How does a small helical protein grip a surface that mixes aromatic rings with exposed charges? The rings offer something to lie against, but covering a charged group costs it water, and the binder must supply a polar partner in return. That is the problem posed by our target, a PadR-family transcriptional regulator from Eubacteriales.

The target sequence: MKVDKSLITGSTTMLVLSLLKDGDKYGYEMIKELEKKSDETFSLKEGTLYPILHGLEVDGMVESYSKESEMGRKRKYYRLTKKGLRLLEEKKEEWNLFASKVNKVLGGSGYALA

The starting binder, 92 residues long: GNEDYDYLKNKQEEVIRLLEKNQNDPNFLEIALDLIRQFFKEVKKHVDVPDDILEYSADFLLNYVEDSVFDGDFDLDDFEDSMEDILEFLFQ

The predicted pose of the binder on its target:
């Protein structure tokens, strides 16, 4: 079952920030983790992730650094800054309010649809 | 343009054929990493994007191969899809 892209687009920044809350990650790792956590419901393309990470880095919400893989190959890791964590919490609050109100209009309890 | 996209698409298909041919080679990981690096040397000749975009794109596919081969999860069809998505991204 496929989720309409417009529903995913509104939450993508929040999801990217959320992936970094538990630890620093590189881009491929972030996409795999998102697929795993969403039971493959969300599929974030590589070309969509890069502009989001770049914009977040420019805005000071994430930082990047290099670290070697087990093969000795450099990987670009991203980490959440304090500003990024605050943005994540704001986005989660906005999402919870939005989802709650949508569910109320639909006539169900918010958690019955989760 | 379209001519550069078609050329690189053909190079992508060649990479996929070589990966398939070498899947049982004990040096598959090193072969795959080298093929991706060579592919991006061709990309650099035909796509006018900032170096950091090229580096991100190459790093993504190199990480994909390294992690999936180490985990025993490498799937050629999924890798081909990822490679195609990267190519489309580079031409946007």
């Amino acid at each position: 079952m496929k989720v309409d892209k417009s529903l995913i687009t509104g939450s993508t920044t929040m999801l990217v920030l959320s992936l970094l809350k538990d630890g620093d990650k590189y881009g491929y790792e972030m996409i795999k983790e998102l697929e795993k956590k969403s039971d493959e419901t969300f599929s974030l393309k590589e070309g969509t992730l890069y502009p989001i990470l770049h914009g977040l880095e420019v805005d000071g919400m994430v930082e990047s650094y290099s670290k070697e893989s087990e093969m000795g190959r450099k990987r670009k890791y991203y980490r959440l800054t304090k500003k990024g964590l605050r943005l994540l919490e704001e986005k989660k609050e906005e999402w919870n309010l939005f989802a709650s109100k949508v569910n109320k209009v639909l006539g169900g309890s918010g958690y019955a649809l989760a | 343009g379209n001519e550069d996209y078609d050329y690189l698409k053909n190079k992508q298909e060649e990479v996929i054929r070589l990966l398939e041919k070498n899947q049982n080679d004990p040096n598959f990981l090193e072969i795959a990493l080298d093929l991706i690096r060579q592919f991006f040397k061709e990309v650099k000749k035909h796509v006018d994007v900032p170096d950091d975009i090229l580096e991100y794109s190459a790093d993504f596919l190199l990480n994909y191969v390294e992690d999936s081969v180490f985990d025993g999860d490498f799937d050629l069809d999924d890798f081909e899809d990822s490679m195609e998505d990267i190519l489309e991204f580079l031409f946007q």

Every verdict on binding here is read from a predicted structure, and nothing has been measured.

The binder works mainly through its third and fourth helices. These meet a helical region of the target bearing Y28, E46 and Y50, and the third also reaches a basic strand bearing R73 and R75. Each design is compared with the baseline, the best design so far.

## An amide at 85

What does D85→N do in the binder's fourth helix? It is predicted to weaken binding greatly. The aspartate forms a salt bridge with target K45, although it also lies near the like charge of target E46. The neutral asparagine rests against target G47 instead, and the binder shifts, losing the contacts of its D52 and I53 with target Y50. The salt bridge may help hold this baseline in position.

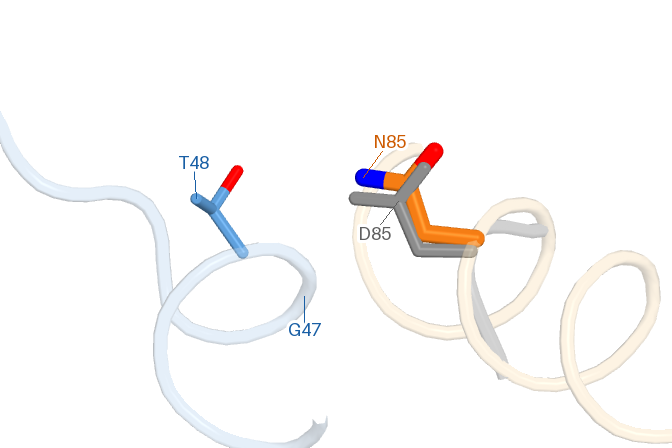
D85→N near target G47 and T48, with the old binder laid onto the new pose, the old side chain gray, the new one orange and target residues blue. In every panel, a dashed line is a polar contact in that particular model; a bond that most other predictions lack is treated as absent in the text.

## Positions 27 and 56

What about N27→D + Y56→F, in a loop and the third helix? The modelled interaction gets much weaker. Neither residue at 27 makes steady contact. Binder Y56 hydrogen-bonds to the backbone of target E46, which phenylalanine, lacking the hydroxyl, cannot do. Its ring lies against target Y50 and H54 in a shifted pose. Position 56 is the likelier cause, though the pairing leaves that open.

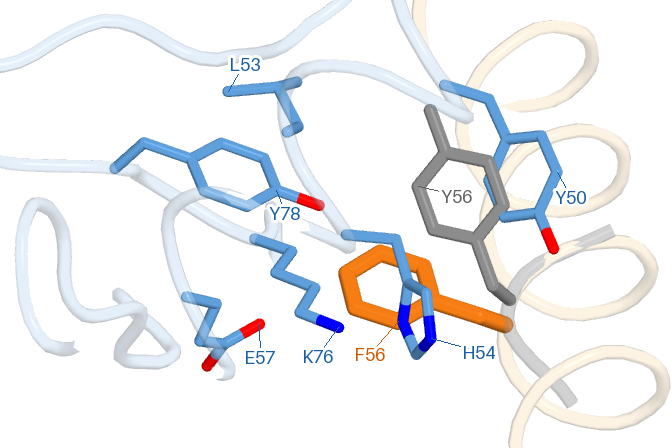
Y56→F near target Y50 and H54, with the old binder laid onto the new pose.

## Positions 67 and 70

How does the third helix take D67→M + F70→L? The pair is expected to hurt. Methionine still lies against target Y26 and Y28, but gives up the aspartate's hydrogen bond to Y26 and salt bridge with target R75. Leucine leaves target M71 and only grazes target E70. The lost polar bonds are a plausible cost, but we cannot separate the replacements.

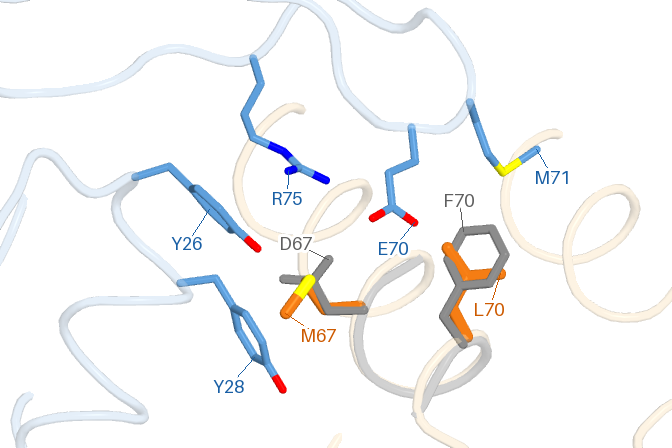
D67→M + F70→L beside target Y26, Y28, M71 and R75.

## Positions 62 and 82

Does L62→W + S82→N, one replacement in each main helix, improve matters? No, predicted binding falls sharply. Tryptophan leans on target R73 just as leucine does, while asparagine loses the serine's hydrogen bond to target E46. Hydrogen bonds from binder Y56 to target E46 and binder E66 to target S69 also disappear. Either replacement could be responsible.

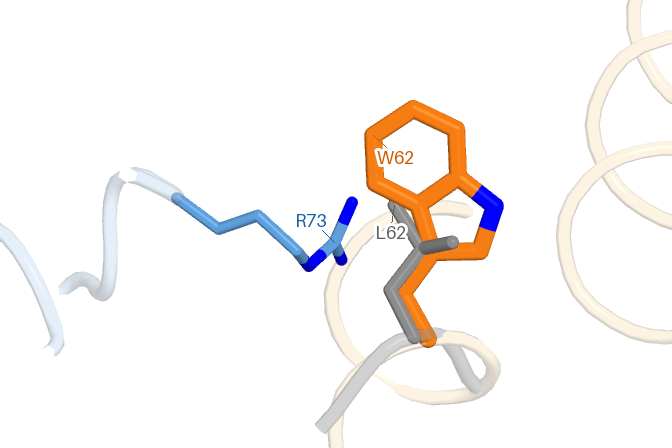
L62→W beside target R73.

## Positions 63 and 66

What happens with N63→I + E66→K in the third helix? The modelled interaction becomes far weaker, and the binder can no longer be placed reliably. In the baseline, N63 hydrogen-bonds to target R73 and R75, and E66 forms salt bridges with both. Isoleucine has no polar group, and lysine would bring positive charge to the arginines, so both are suspects.

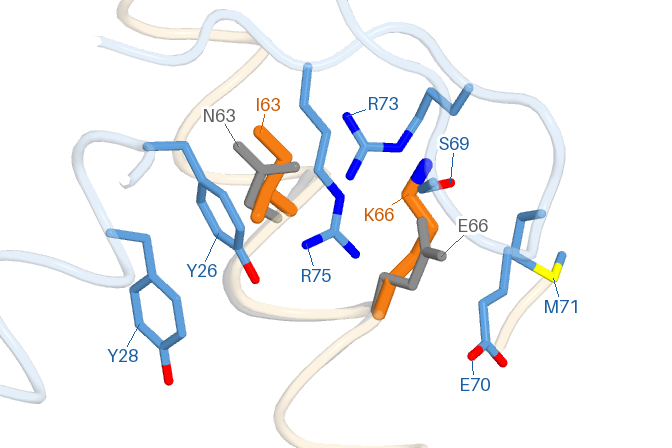
N63→I + E66→K laid onto the earlier pose, near target S69, R73 and R75.

## Positions 53 and 59

Are the modest-looking replacements I53→V + D59→N tolerated in the same helix? They are expected to hurt badly, and no trustworthy complex emerges. Binder I53 lies against target Y50, and D59 pairs with target R73. Valine shortens one side chain and asparagine neutralizes the other, perhaps loosening both parts of the site together.

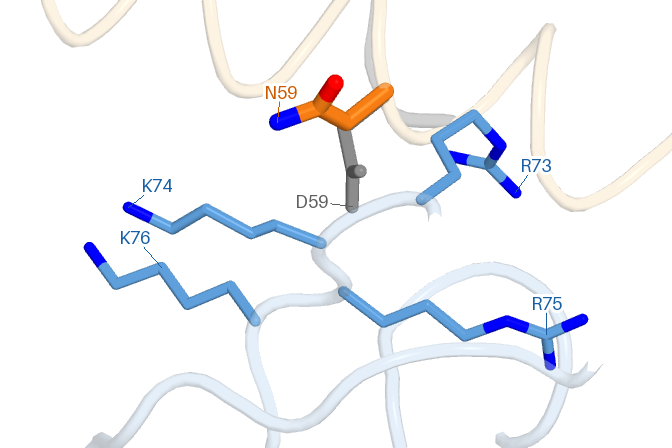
D59→N laid onto the earlier pose, near target R73, K74, R75 and K76.

## Positions 52 and 89

And D52→E + F89→L, in the third and fourth helices? Predicted binding is about the same, so the baseline stays. The longer glutamate loses the hydrogen bond to target Y50. Leucine keeps the phenylalanine's contacts with target G47 and Y50 but drops P51, while binder D59 gains a hydrogen bond to the backbone of target K76. These changes may be minor, or may cancel.

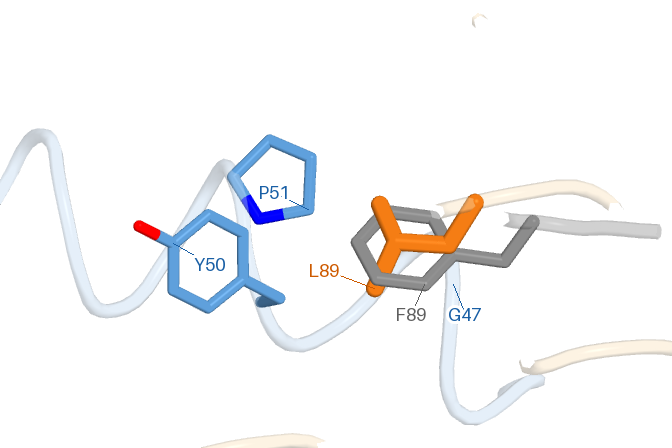
F89→L beside target G47, Y50 and P51.

## Positions 56 and 85

What if Y56→F + D85→N are made together? The combination is predicted to weaken binding. The hydrogen bond to target E46's backbone and the salt bridge with target K45 both go. F56 meets target Y50 and H54, N85 meets target G47, and the binder again shifts, pulling its D52 and I53 off Y50. This baseline seems to rely on those polar attachments.

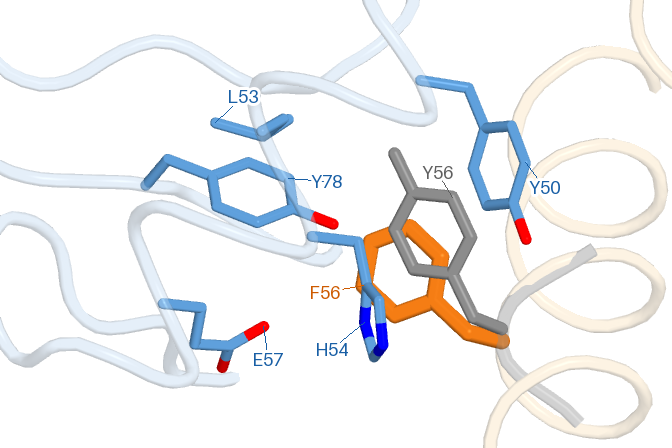
Y56→F near target Y50 and H54, with the old binder laid onto the new pose.

## Positions 64 and 82

How does Y64→W + S82→E fare, in the third and fourth helices? The modelled interaction gets weaker. Tryptophan touches target Y28 as tyrosine does, finding no new partner. Glutamate replaces a hydrogen bond to target E46 with a glancing contact, and binder Y56 loses its bond to that residue's backbone. An acid facing an acid is a reasonable suspect, but it is not tested alone.

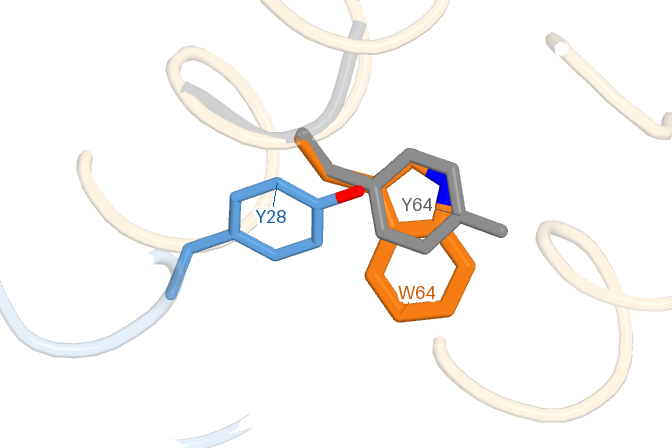
Y64→W beside target Y28.

## Histidine at 82

What does S82→H do by itself in the fourth helix? It is predicted to strengthen binding, and becomes the baseline. Histidine keeps the hydrogen bond to target E46. Meanwhile binder Y56 settles against E46, and binder D67 gains a salt bridge with target K32. The imidazole may reach the carboxylate more comfortably than serine, letting the rest of the interface seat better.

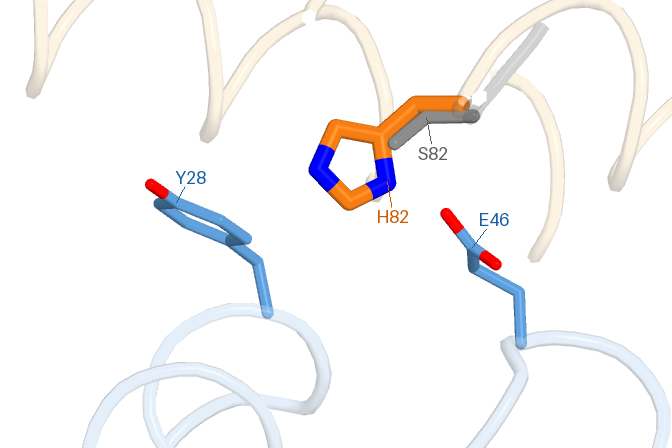
S82→H beside target Y28 and E46.

## Positions 70 and 89

Can leucines stand in for rings, with F70→L + F89→L in the third and fourth helices? This pair is expected to help, and both are carried forward. In the current baseline F70 only brushes target E70, whereas leucine nestles against target M71, a suitably nonpolar partner. Position 89 keeps target G47 and Y50. Binder D59 trades target R73 for K76, and binder D85 loses its salt bridge with target K45. Neither leucine is tested alone, so the credit stays with the pair.

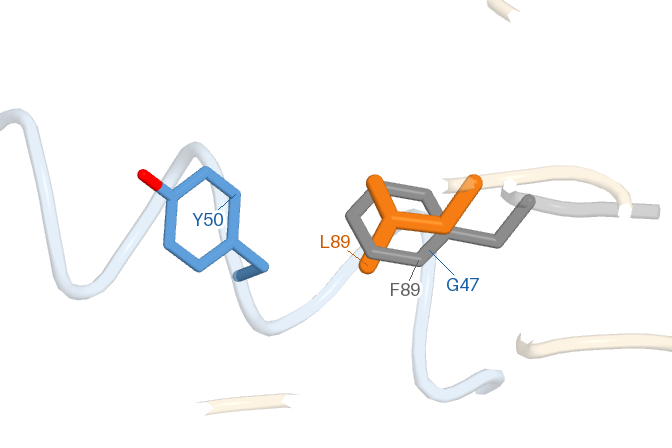
F89→L beside target G47 and Y50.

## Tyrosine at 82

Would another polar ring serve, as in H82→Y? Predicted binding weakens. Histidine both touches and hydrogen-bonds to target E46, while tyrosine lies against target Y28 instead. Taken with the asparagine and glutamate designs, this suggests that a polar group at 82 must have the right reach and chemistry to bond with E46.

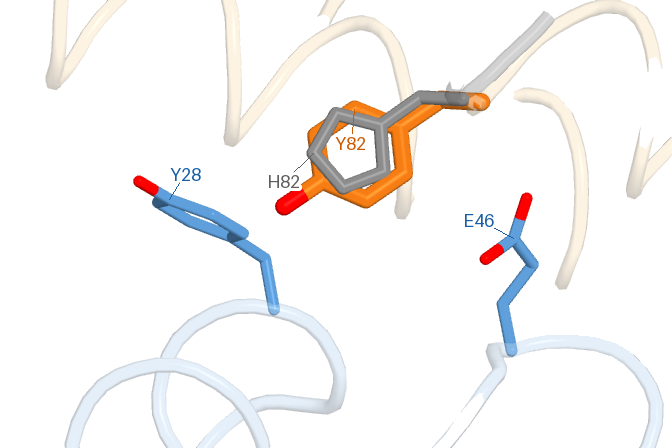
H82→Y beside target Y28 and E46.

## Tryptophan at 63

Is there room for N63→W in the third helix? The modelled interaction gets much weaker, with no dependable placement of the binder. Asparagine fits against target Y26 and R75 and hydrogen-bonds to target R73. Tryptophan probably crowds that space and forfeits the bond. This single replacement shows that position 63 is sensitive on its own.

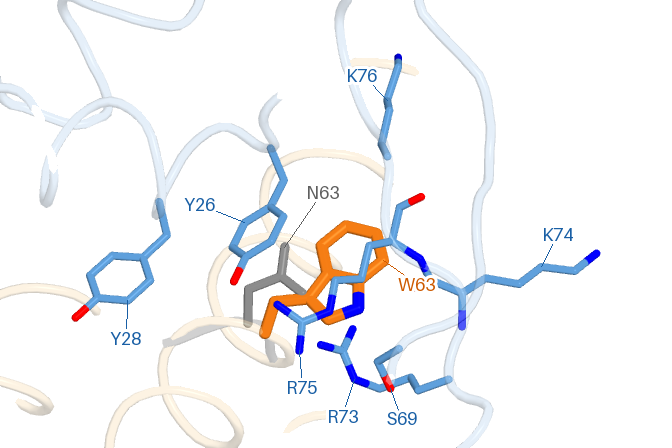
N63→W laid onto the earlier pose, near target Y26, R73 and R75.

## Lysine at 37

Does R37→K matter in the second helix? Predicted binding hardly changes, and the baseline stands. Arginine only skims target R73, and lysine makes no lasting contact. Swapping one positive side chain for another at the fringe apparently gives the target little to notice.

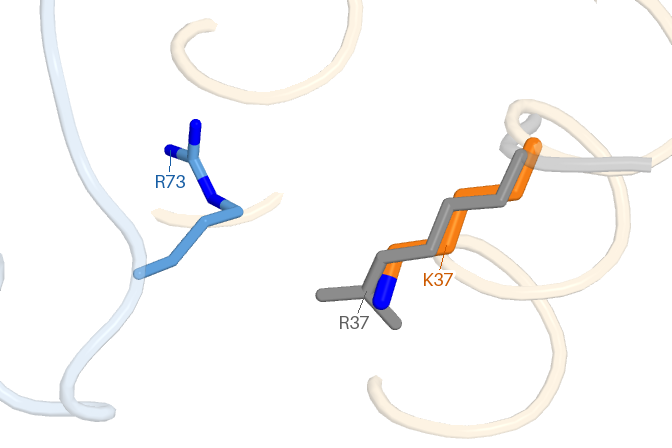
R37→K near target R73.

## Aspartate at 66

What follows from shortening an acid in the third helix, E66→D? It is expected to hurt. Aspartate keeps the salt bridges with target R73 and R75, but loses the hydrogen bond to target S69 and the contact with target M71. Binder L29 also leaves M71. Charge alone seems insufficient here, since glutamate's extra methylene lets it reach these other partners.

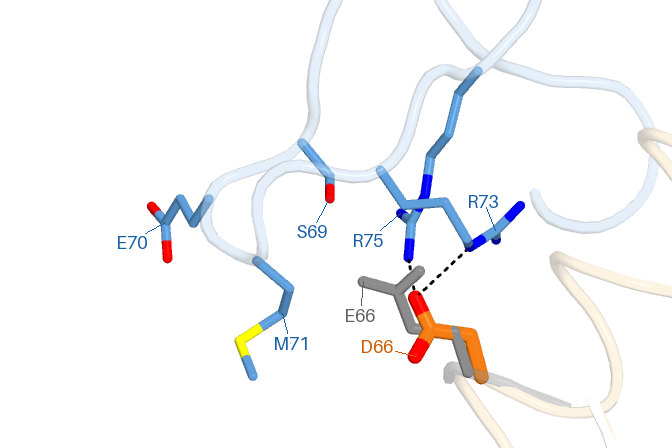
E66→D beside target S69, M71, R73 and R75.

## Positions 56 and 85 revisited

What does Y56→F + D85→N do on the present baseline? This time the modelled interaction gets stronger, and both replacements are kept. F56 gives up the backbone hydrogen bond to target E46 and lies against target L49 and Y50, nonpolar surfaces that suit a bare ring. N85 turns a like-charge encounter with E46 into a hydrogen bond.

Why the reversal? The baseline now carries L70, H82 and L89, and its D85 no longer has a salt bridge to lose. Those changes may let the binder shed the old polar attachments without slipping.

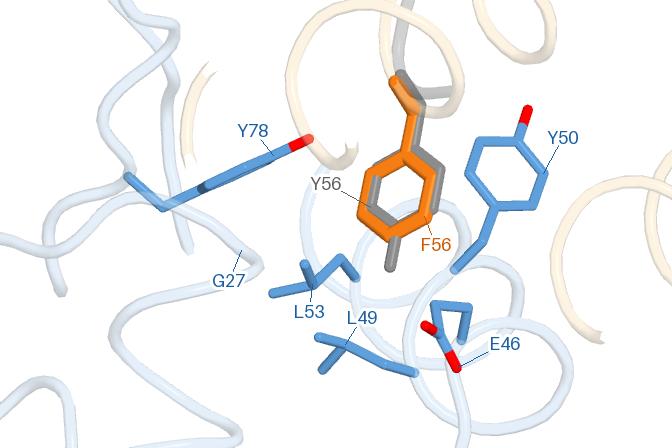
Y56→F beside target E46, L49 and Y50.

## Positions 56 and 67

What comes of F56→H + D67→F in the third helix? A large loss of binding is predicted, and the binder finds no reliable position. Histidine would put a polar ring against target L49 and Y50. Phenylalanine would remove the aspartate's hydrogen bond to target Y26 and its salt bridges with target K32 and R75. Either could be costly.

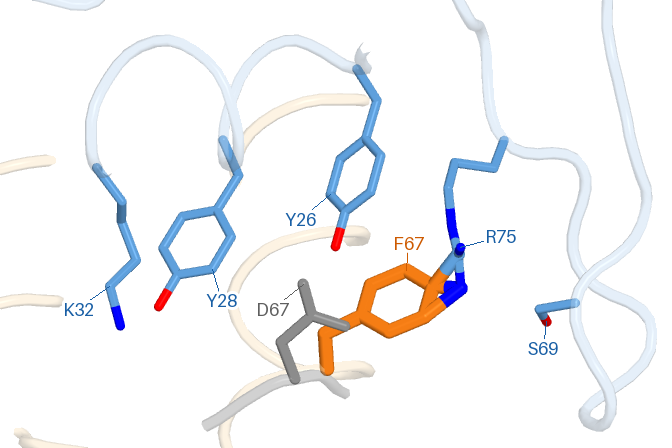
D67→F laid onto the earlier pose, near target Y26, Y28, K32 and R75.

## What this target wants

The best design carries Y56→F + F70→L + S82→H + D85→N + F89→L. It is predicted to bind far more strongly than the start, with a confidently modelled interface.

Its sequence: GNEDYDYLKNKQEEVIRLLEKNQNDPNFLEIALDLIRQFFKEVKKHVDVPDDILEFSADFLLNYVEDSVLDGDFDLDDFEDHMENILELLFQ

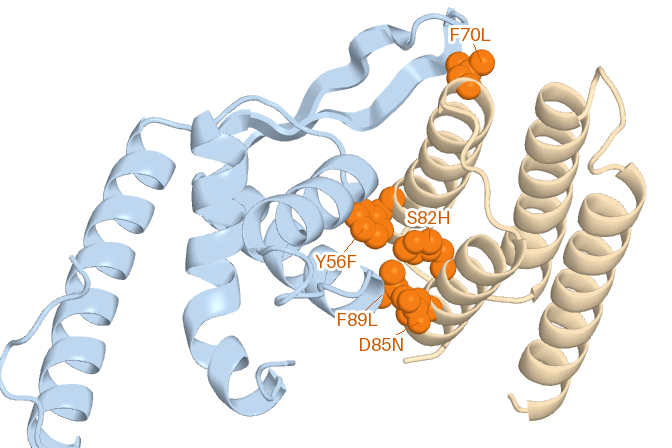
The final complex, with the target pale blue, the binder pale orange and side chains that differ from the start as orange spheres.

So what do the predictions favor? Toward the target's basic strand, they favor acids and a compact amide: binder D59 by K76, N63 bonded to R73, a full-length E66 reaching S69, R73 and R75, and D67 engaging Y26, K32 and R75.

Around the target's helices, they favor nonpolar contact, with binder I53, F56 and L89 against Y50, and Y64 against Y28. Binder F60, never replaced, covers G27, Y28, I31 and E46. Farther along, binder L70 suits target M71. Target E46 is best served by hydrogen-bond donors, histidine at 82 and asparagine at 85, although F56 and N85 help only as a pair tested with L70, H82 and L89 already present.

The predictions argue against bulk at 63, a shorter acid at 66 and tyrosine at 82. Less certainly, because the replacements came in pairs, they discourage positive charge at 66, a nonpolar residue at 67 and an acid at 82.